The site on this NTF2 fold immunity protein from Epilithonimonas posed a mixed chemical problem. Acidic side chains lay beside isoleucines on a helical surface, bordered by loops with prolines and exposed backbone. A binder had to cover nonpolar carbon while leaving charged and polar groups with partners or access to water. The binder here was a 119-residue nanobody.

Target sequence: MNNETFSEQGSNYPPKPINEAKNAVDIAEDILFNTYGEKNIKRQRPYNLVFQDSYWIINGTKKKAEIGGVFLIILNSKNGKIIKITHGE

Starting nanobody: EVQLVESGGGVVQPGGSLRLSCAASGSISSNYSMAWYRQAPGKQRELVALISSAGYPFSADSVKGRFTISRVNAKDTVYLQMNSLRPEDTALYYCYMQERRGDDSPGYWGQGTLVTVSS

Modelled complex:
Amino acid sequence: MNNETFSEQGSNYPPKPINEAKNAVDIAEDILFNTYGEKNIKRQRPYNLVFQDSYWIINGTKKKAEIGGVFLIILNSKNGKIIKITHGE
Amino acid sequence: EVQLVESGGGVVQPGGSLRLSCAASGSISSNYSMAWYRQAPGKQRELVALISSAGYPFSADSVKGRFTISRVNAKDTVYLQMNSLRPEDTALYYCYMQERRGDDSPGYWGQGTLVTVSS
Repeated sequence: MNNETFSEQGSNYPPKPINEAKNAVDIAEDILFNTYGEKNIKRQRPYNLVFQDSYWIINGTKKKAEIGGVFLIILNSKNGKIIKITHGE
Repeated sequence: EVQLVESGGGVVQPGGSLRLSCAASGSISSNYSMAWYRQAPGKQRELVALISSAGYPFSADSVKGRFTISRVNAKDTVYLQMNSLRPEDTALYYCYMQERRGDDSPGYWGQGTLVTVSS
């Protein structure tokens, strides 16, 4: 995937839409690692991933023996805006 | 390895503005996020703003609407535009880069730049 670009040289160019699940996961992890801790978030792999109505809806999962909540993040695919970000206990 | 150099900190009155910058150098992968954290004395370091590897900016609720993160890809530089500054924004501000290298996500910290908001 070589079409992702960011450019201040392009000044005020908006980010590209999030058209692929891998990109949605990468963006989600960038936010989640910094918000809830990388080790904690990686333990919730594999994620549940749904694309619906131009939103990426991503949930963590837990093994049956694990304690604690999971994350939920919802991203607007067109502009990358976080619609919702939460983490259970 | 990656080196991060912050600049732009200083003393400003409430309601003022500052722009922090963080320049990254070294062996930088093409897939990384950059963030600003801050730490006030006696408090835990907290995320302030993040720009994802795809260029999507995000700000913590405490600074939303006032701080804006942006990135210059050609220079591997990130900025934090800080407007409407308040005394509670006084802190040491750190730049943080996290690369994505397969399953590894190595992180790199800058040394910090001090922002003091006081009358």

All structures and outcomes reflected a predictive model's reading of the interface, and none was measured experimentally. Numbering ran sequentially along each chain rather than by an antibody scheme. At each step, a variant of the best design so far, the incumbent, was compared with it.

Step 1 changed the binder's serine 105 to glycine in CDR3, where the serine had hydrogen-bonded to the target's Glu38. The swap was predicted to impair binding. The variant could not be placed reliably on the target, perhaps because glycine removed the hydroxyl and loosened the loop.

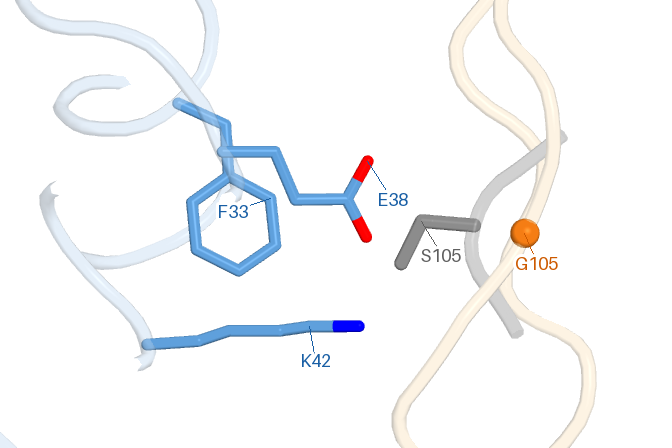
Serine 105 to glycine near the target's Phe33, Glu38 and Lys42, with the old side chain gray, the new one orange and target residues blue. The close-ups each come from a single predicted structure, whose polar contacts are dashed; the discussion ignores those that don't recur across predictions.

In step 2, the swap was serine 33 to asparagine, at a CDR1 position that rested against the target's Asp30. It was computed to be unfavorable. No dependable pose emerged, and the longer amide may have crowded the aspartate.

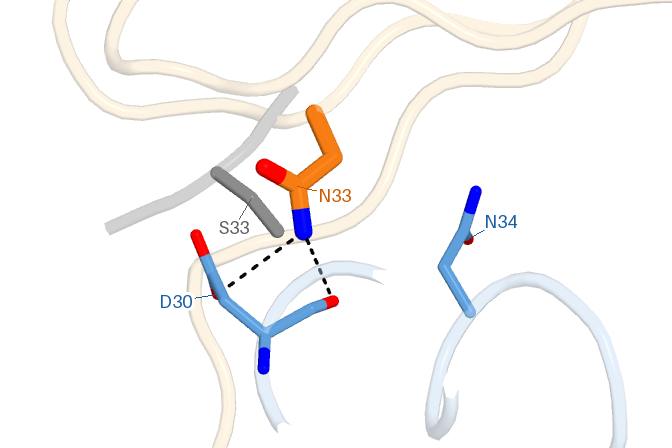
Serine 33 to asparagine beside the target's Asp30 and Asn34.

Step 3 converted tyrosine 56 to threonine in CDR2. The tyrosine had lain against the target's Pro15, Ile18, Ile27, Asn79 and Gly80 and hydrogen-bonded to the backbone of Lys16. This variant was inferior by the score. Its placement was uncertain; threonine kept a hydroxyl but probably lacked the reach to span that patch.

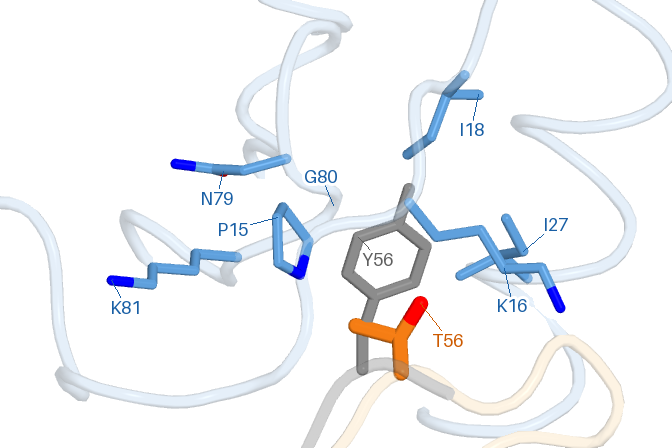
Tyrosine 56 to threonine among the target's Pro15, Lys16, Ile18 and Ile27.

Step 4 took arginine 100 to tryptophan in CDR3. The arginine had leaned on the target's Asp26 and Glu29 and formed salt bridges with Glu29 and Asp30, although it also sat near the like-charged Arg45. The swap was expected to hurt. No trustworthy complex resulted, suggesting that pairing with the acids outweighed any repulsion from Arg45.

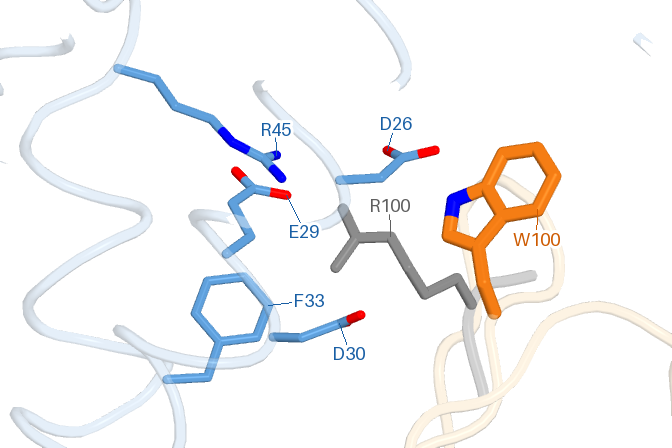
Arginine 100 to tryptophan, overlaid on the earlier pose near the target's Asp26, Glu29, Asp30 and Arg45.

Step 5 returned to the CDR2 ring between the target's Ile27 and neighboring loops, changing tyrosine 56 to arginine. The prediction was for impaired binding. The pose was unresolved: arginine had length, but a flexible cation was presumably a poor substitute for a ring among isoleucines.

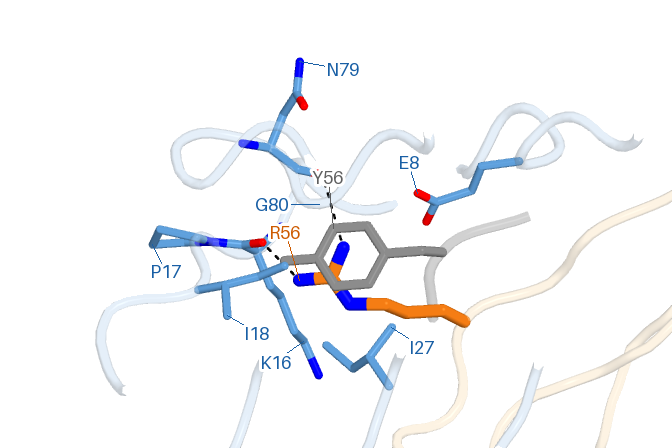
Tyrosine 56 to arginine near the target's Lys16, Ile18, Ile27 and Asn79.

Step 6 combined alanine 54 to isoleucine in CDR2 with arginine 100 to valine. The alanine had touched the target's Ile27, and the arginine had paired with Glu29 and Asp30. Together they were computed to be unfavorable. The model settled on no convincing arrangement. Loss of the charge could have sufficed, so the isoleucine's effect remained unknown.

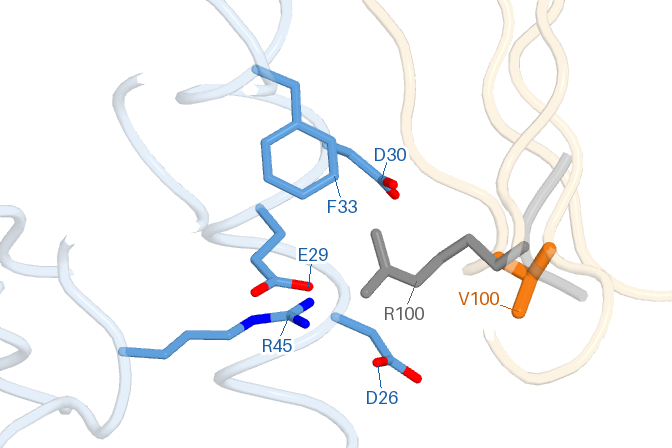
Arginine 100 to valine, superimposed on the earlier pose by the target's Asp26, Glu29 and Asp30.

Step 7 changed tyrosine 56 to serine, replacing the residue that had bonded to the target's Lys16 backbone. By the score, the result was inferior. Its position on the target was doubtful, and a hydroxyl on so short a side chain seemed unable to stand in for the phenol.

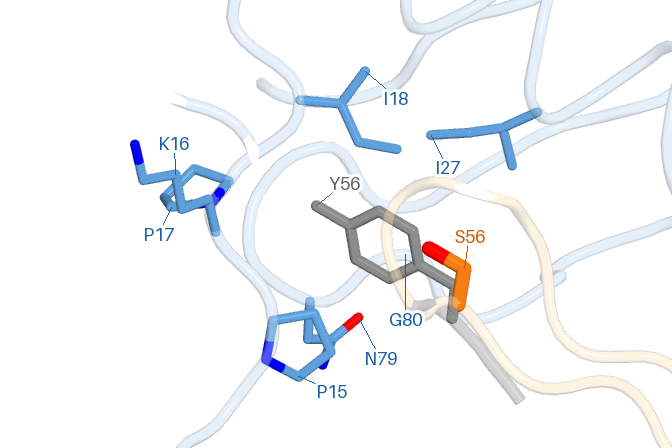
Tyrosine 56 to serine, shown on the earlier pose with the target's Pro15, Lys16, Ile18 and Ile27.

Step 8 made adjacent CDR2 swaps, glycine 55 to methionine and tyrosine 56 to glycine. The original glycine had only grazed the target's Phe6, whereas the tyrosine had stretched from Ile27 to the loops. The pair was expected to hurt. With no reliable geometry to inspect, the likeliest reading was that a neighboring methionine could not make up for the missing ring.

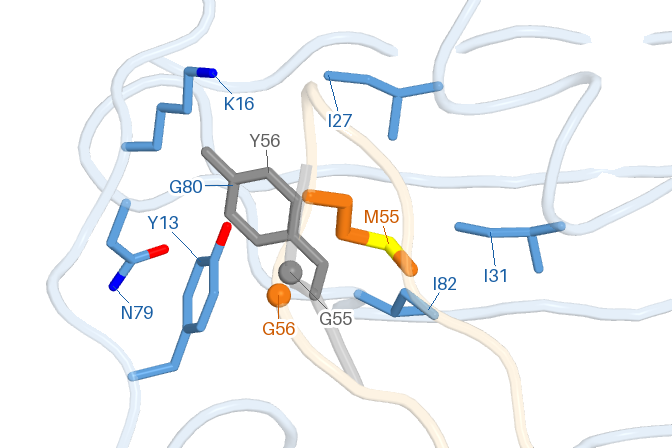
Tyrosine 56 to glycine and glycine 55 to methionine near the target's Tyr13, Lys16 and Ile27.

In step 9, tyrosine 56 to alanine left a methyl group where the ring had met the target's Pro15, Ile18 and Ile27. This was predicted to impair binding. The complex was poorly defined, consistent with a need for more than nonpolar character at this position.

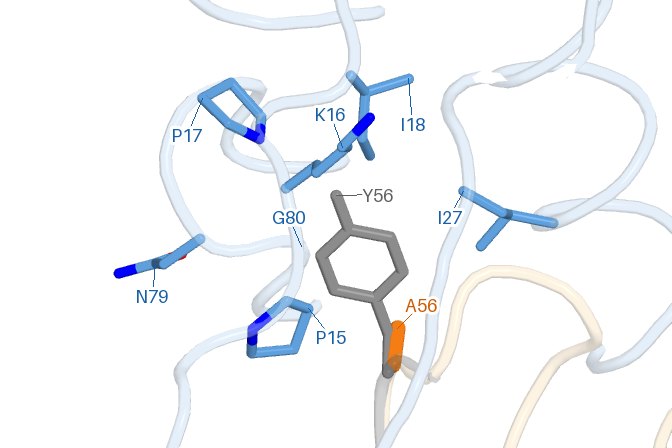
Tyrosine 56 to alanine, mapped onto the earlier pose beside the target's Pro15, Ile18 and Ile27.

Step 10 joined tyrosine 56 to glutamate with serine 105 to threonine. The old residues had hydrogen-bonded to the target's Lys16 backbone and to Glu38, respectively. The combination proved inferior by the score. It gave no credible pose. A carboxylate probably suited the nonpolar patch poorly, but the threonine could not be judged separately.

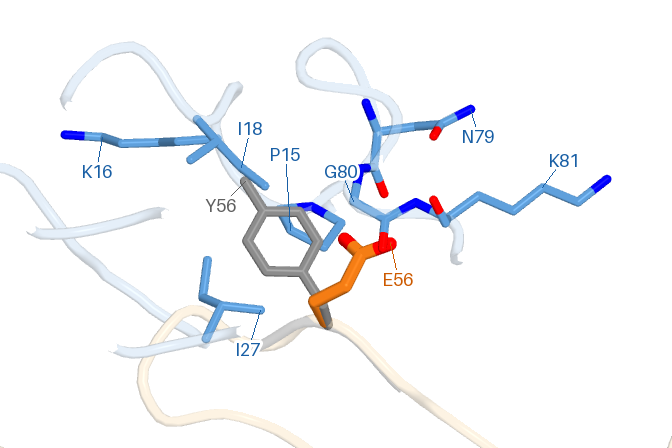
Tyrosine 56 to glutamate, overlaid on the earlier pose near the target's Lys16, Ile18 and Ile27.

Step 11 exchanged the CDR3 partner of the target's Glu29 and Asp30, taking arginine 100 to leucine. The computed effect was unfavorable. Placement was again unreliable. Like tryptophan and valine, leucine offered no positive charge, which may have left the acids without a partner.

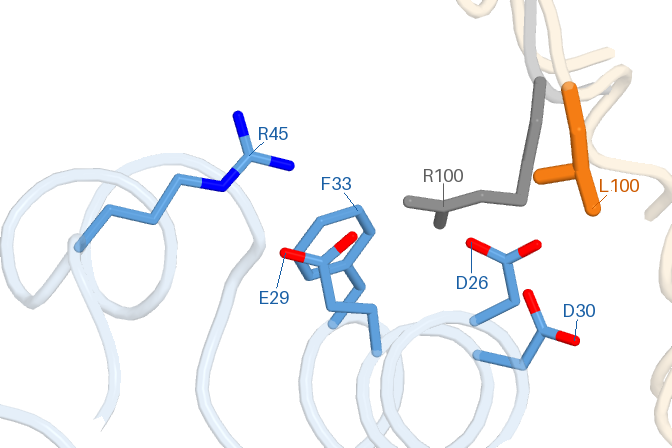
Arginine 100 to leucine, set on the earlier pose among the target's Asp26, Glu29 and Asp30.

Step 12 changed glycine 55 to glutamate, at the CDR2 position that had brushed the target's Phe6. Predicted binding was essentially unchanged, and the incumbent was retained. In a shifted pose, the glutamate made only glancing contact with the target's Tyr13 and Lys16, while the binder's Tyr56 gained packing against Lys16. Position 55 appeared too peripheral for the added charge to matter much.

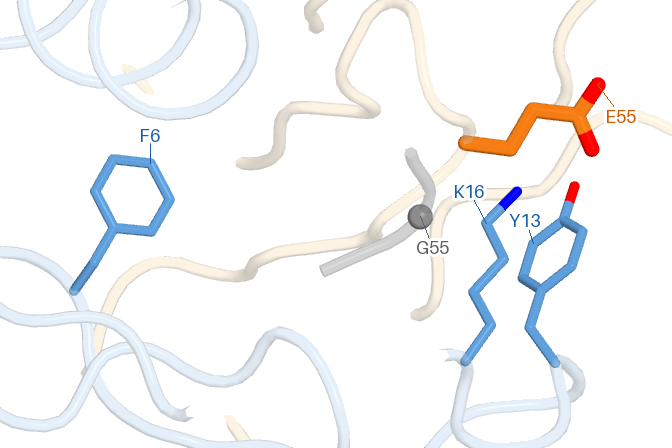
Glycine 55 to glutamate near the target's Phe6, Tyr13 and Lys16.

Step 13 paired serine 33 to leucine in CDR1 with serine 52 to tyrosine in CDR2. Both serines had sat against the target's Asp30. These swaps were expected to hurt. The model found no secure fit, possibly because either larger side chain, or both, crowded the helix.

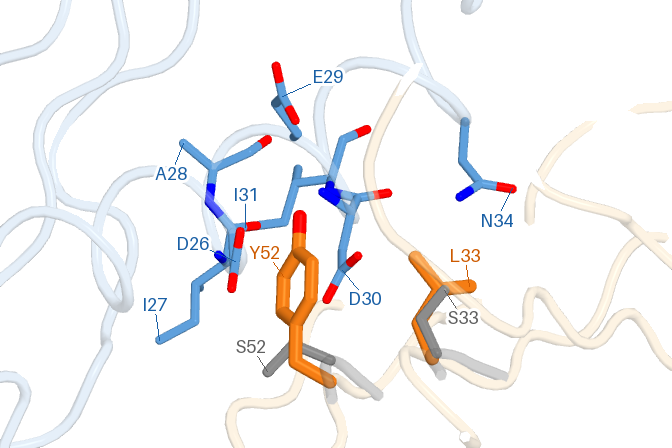
Serine 52 to tyrosine and serine 33 to leucine, superimposed on the earlier pose around the target's Asp30.

Step 14 altered the same neighbors of the target's Asp30, with serine 33 to asparagine and serine 52 to asparagine. The variant was predicted to impair binding. Its pose remained indeterminate. Asparagine at position 33 had already fared poorly alone, so little could be inferred about position 52.

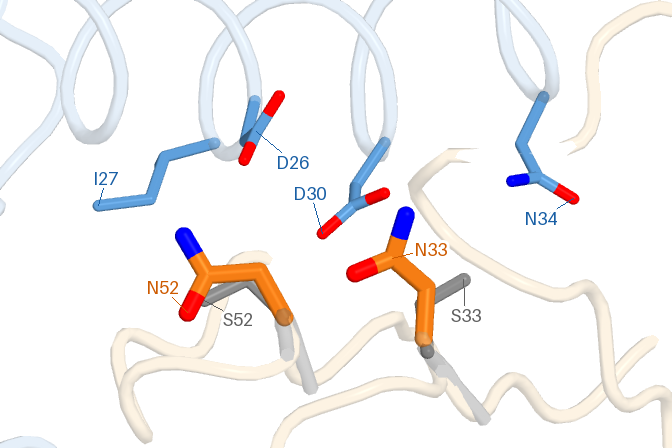
Serine 52 to asparagine and serine 33 to asparagine, shown on the earlier pose by the target's Asp30 and Asn34.

Step 15 brought together leucine 50 to asparagine and alanine 54 to serine in CDR2. The leucine had covered the target's Asp30, Ile31 and Asn34, and the alanine had met Ile27. The outcome was computed to be unfavorable. No well-supported complex appeared. Both swaps put polar groups next to isoleucines, a plausible cost that could not be assigned to either alone.

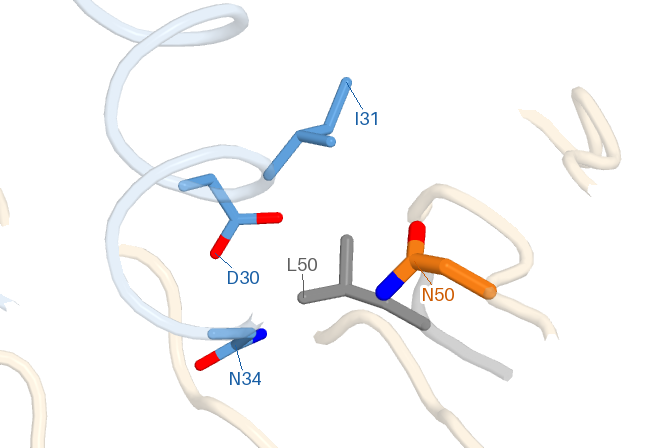
Leucine 50 to asparagine beside the target's Asp30, Ile31 and Asn34.

Step 16 changed phenylalanine 58 to tyrosine in CDR2, where the ring had rested on the target's Ile31 and Ile82. The swap was predicted to improve binding, and the variant became the incumbent. Tyr58 kept those contacts, reached the target's Gly80 and hydrogen-bonded to its backbone. The pose shifted, drawing the binder's Leu50 away from Asp30 and Asn34. The hydroxyl probably helped by adding a polar anchor while preserving the ring's packing.

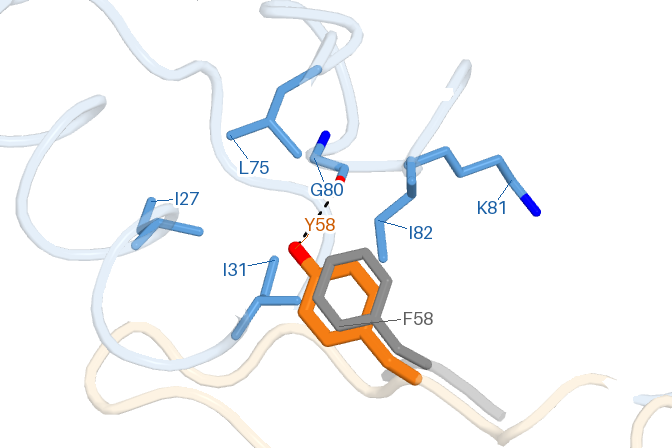
Phenylalanine 58 to tyrosine near the target's Ile31, Gly80 and Ile82.

On that background, step 17 took alanine 54 to leucine, enlarging the residue that touched the target's Ile27. It was superior by the score and was carried forward. Leu54 lay against the target's Asn23 as well as Ile27, and the binder's Leu50 regained contact with Asp30. The longer side chain likely covered more of the helix. Isoleucine had been tried here only alongside the loss of Arg100, so that result did not contradict this reading.

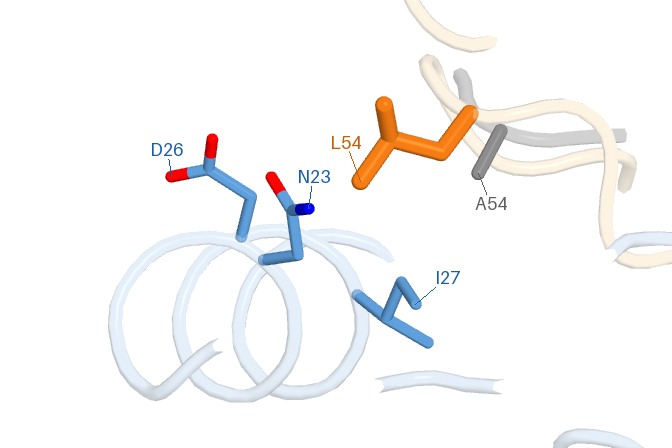
Alanine 54 to leucine against the target's Asn23, Asp26 and Ile27.

Step 18 changed leucine 50 to aspartate, at a position then in contact with the target's Asp30 and Ile31. The swap was expected to hurt severely, and the incumbent stood. The nanobody adopted a different pose, with Asp50 against the target's Arg45 and Pro46 and salt-bridged to Arg45. A carboxylate was probably ill-suited to the original spot, between an acid and a hydrophobic side chain, and the new ion pair did not compensate.

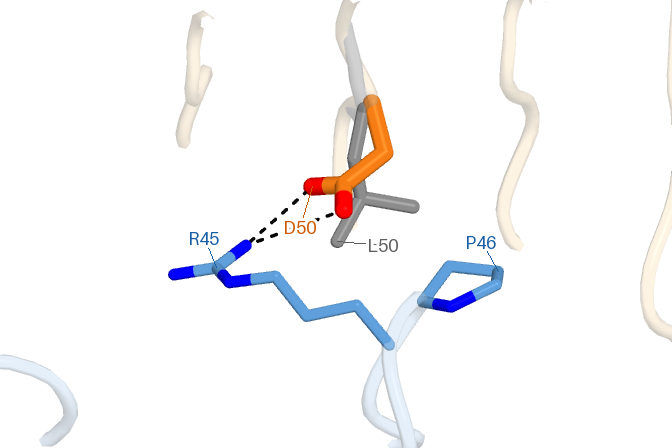
Leucine 50 to aspartate near the target's Arg45 and Pro46, with the old binder laid onto the new pose.

Step 19 combined serine 52 to threonine with aspartate 103 to glutamate in CDR3. The serine had touched the target's Asp30, and the aspartate had hydrogen-bonded through its own backbone to Lys42. The pair was computed to be favorable, and both swaps were kept. Thr52 contacted the target's Ile27 in addition to Asp30, while Glu103 preserved the backbone bond. Threonine's extra methyl offered a plausible explanation, although neither swap was tested alone.

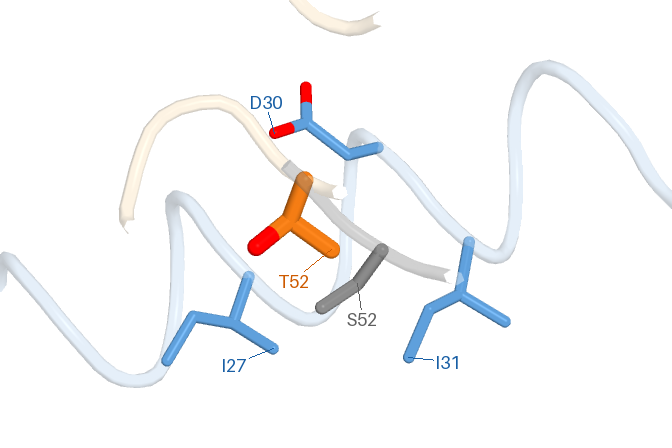
Serine 52 to threonine beside the target's Ile27, Asp30 and Ile31.

That variant was the best design overall, carrying Thr52, Leu54, Tyr58 and Glu103. It was far superior to the starting nanobody by the score, and its interface was modelled with confidence.

Final nanobody: EVQLVESGGGVVQPGGSLRLSCAASGSISSNYSMAWYRQAPGKQRELVALITSLGYPYSADSVKGRFTISRVNAKDTVYLQMNSLRPEDTALYYCYMQERRGEDSPGYWGQGTLVTVSS

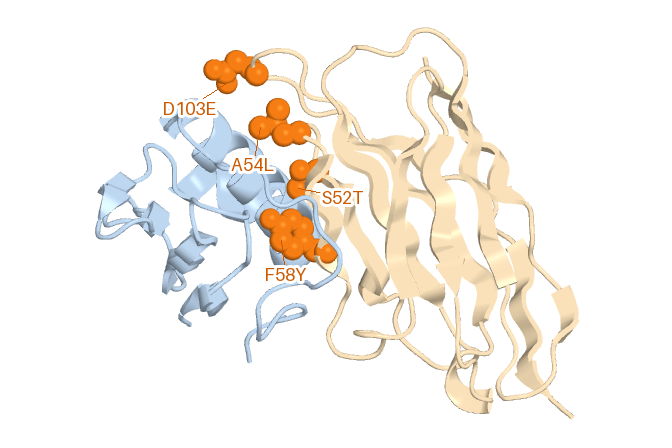
The final complex, with the target pale blue, the binder pale orange and side chains that differ from the start as orange spheres.

For this target, the predictions favored an interface centered on CDR2, with tyrosines at binder positions 56 and 58. Their rings covered the target's isoleucines, and they hydrogen-bonded to the backbone of Lys16 and Gly80, respectively. Leucines at binder positions 50 and 54 suited the target's Ile31 and Ile27. Around the target's Asp30, small hydroxyl-bearing residues were preferred: the binder's Ser33, Thr52 and the hydrogen-bonding Ser53, which was never varied.

In CDR3, the predictions favored arginine at position 100, which ended in salt bridges with the target's Asp26, Glu29 and Asp30, and serine at 105, bonded to Glu38 and Lys42. Further hydrogen bonds ran from the binder's Tyr37, Asp61 and Gln98 to the target's Asn34, Ser7 and Glu38, respectively, though these positions went untested. The computed results argued against replacing the binder's Tyr56 with small or charged residues, making position 100 hydrophobic, putting glycine at 105, adding much bulk beside the target's Asp30 or, especially, placing an acid at binder position 50.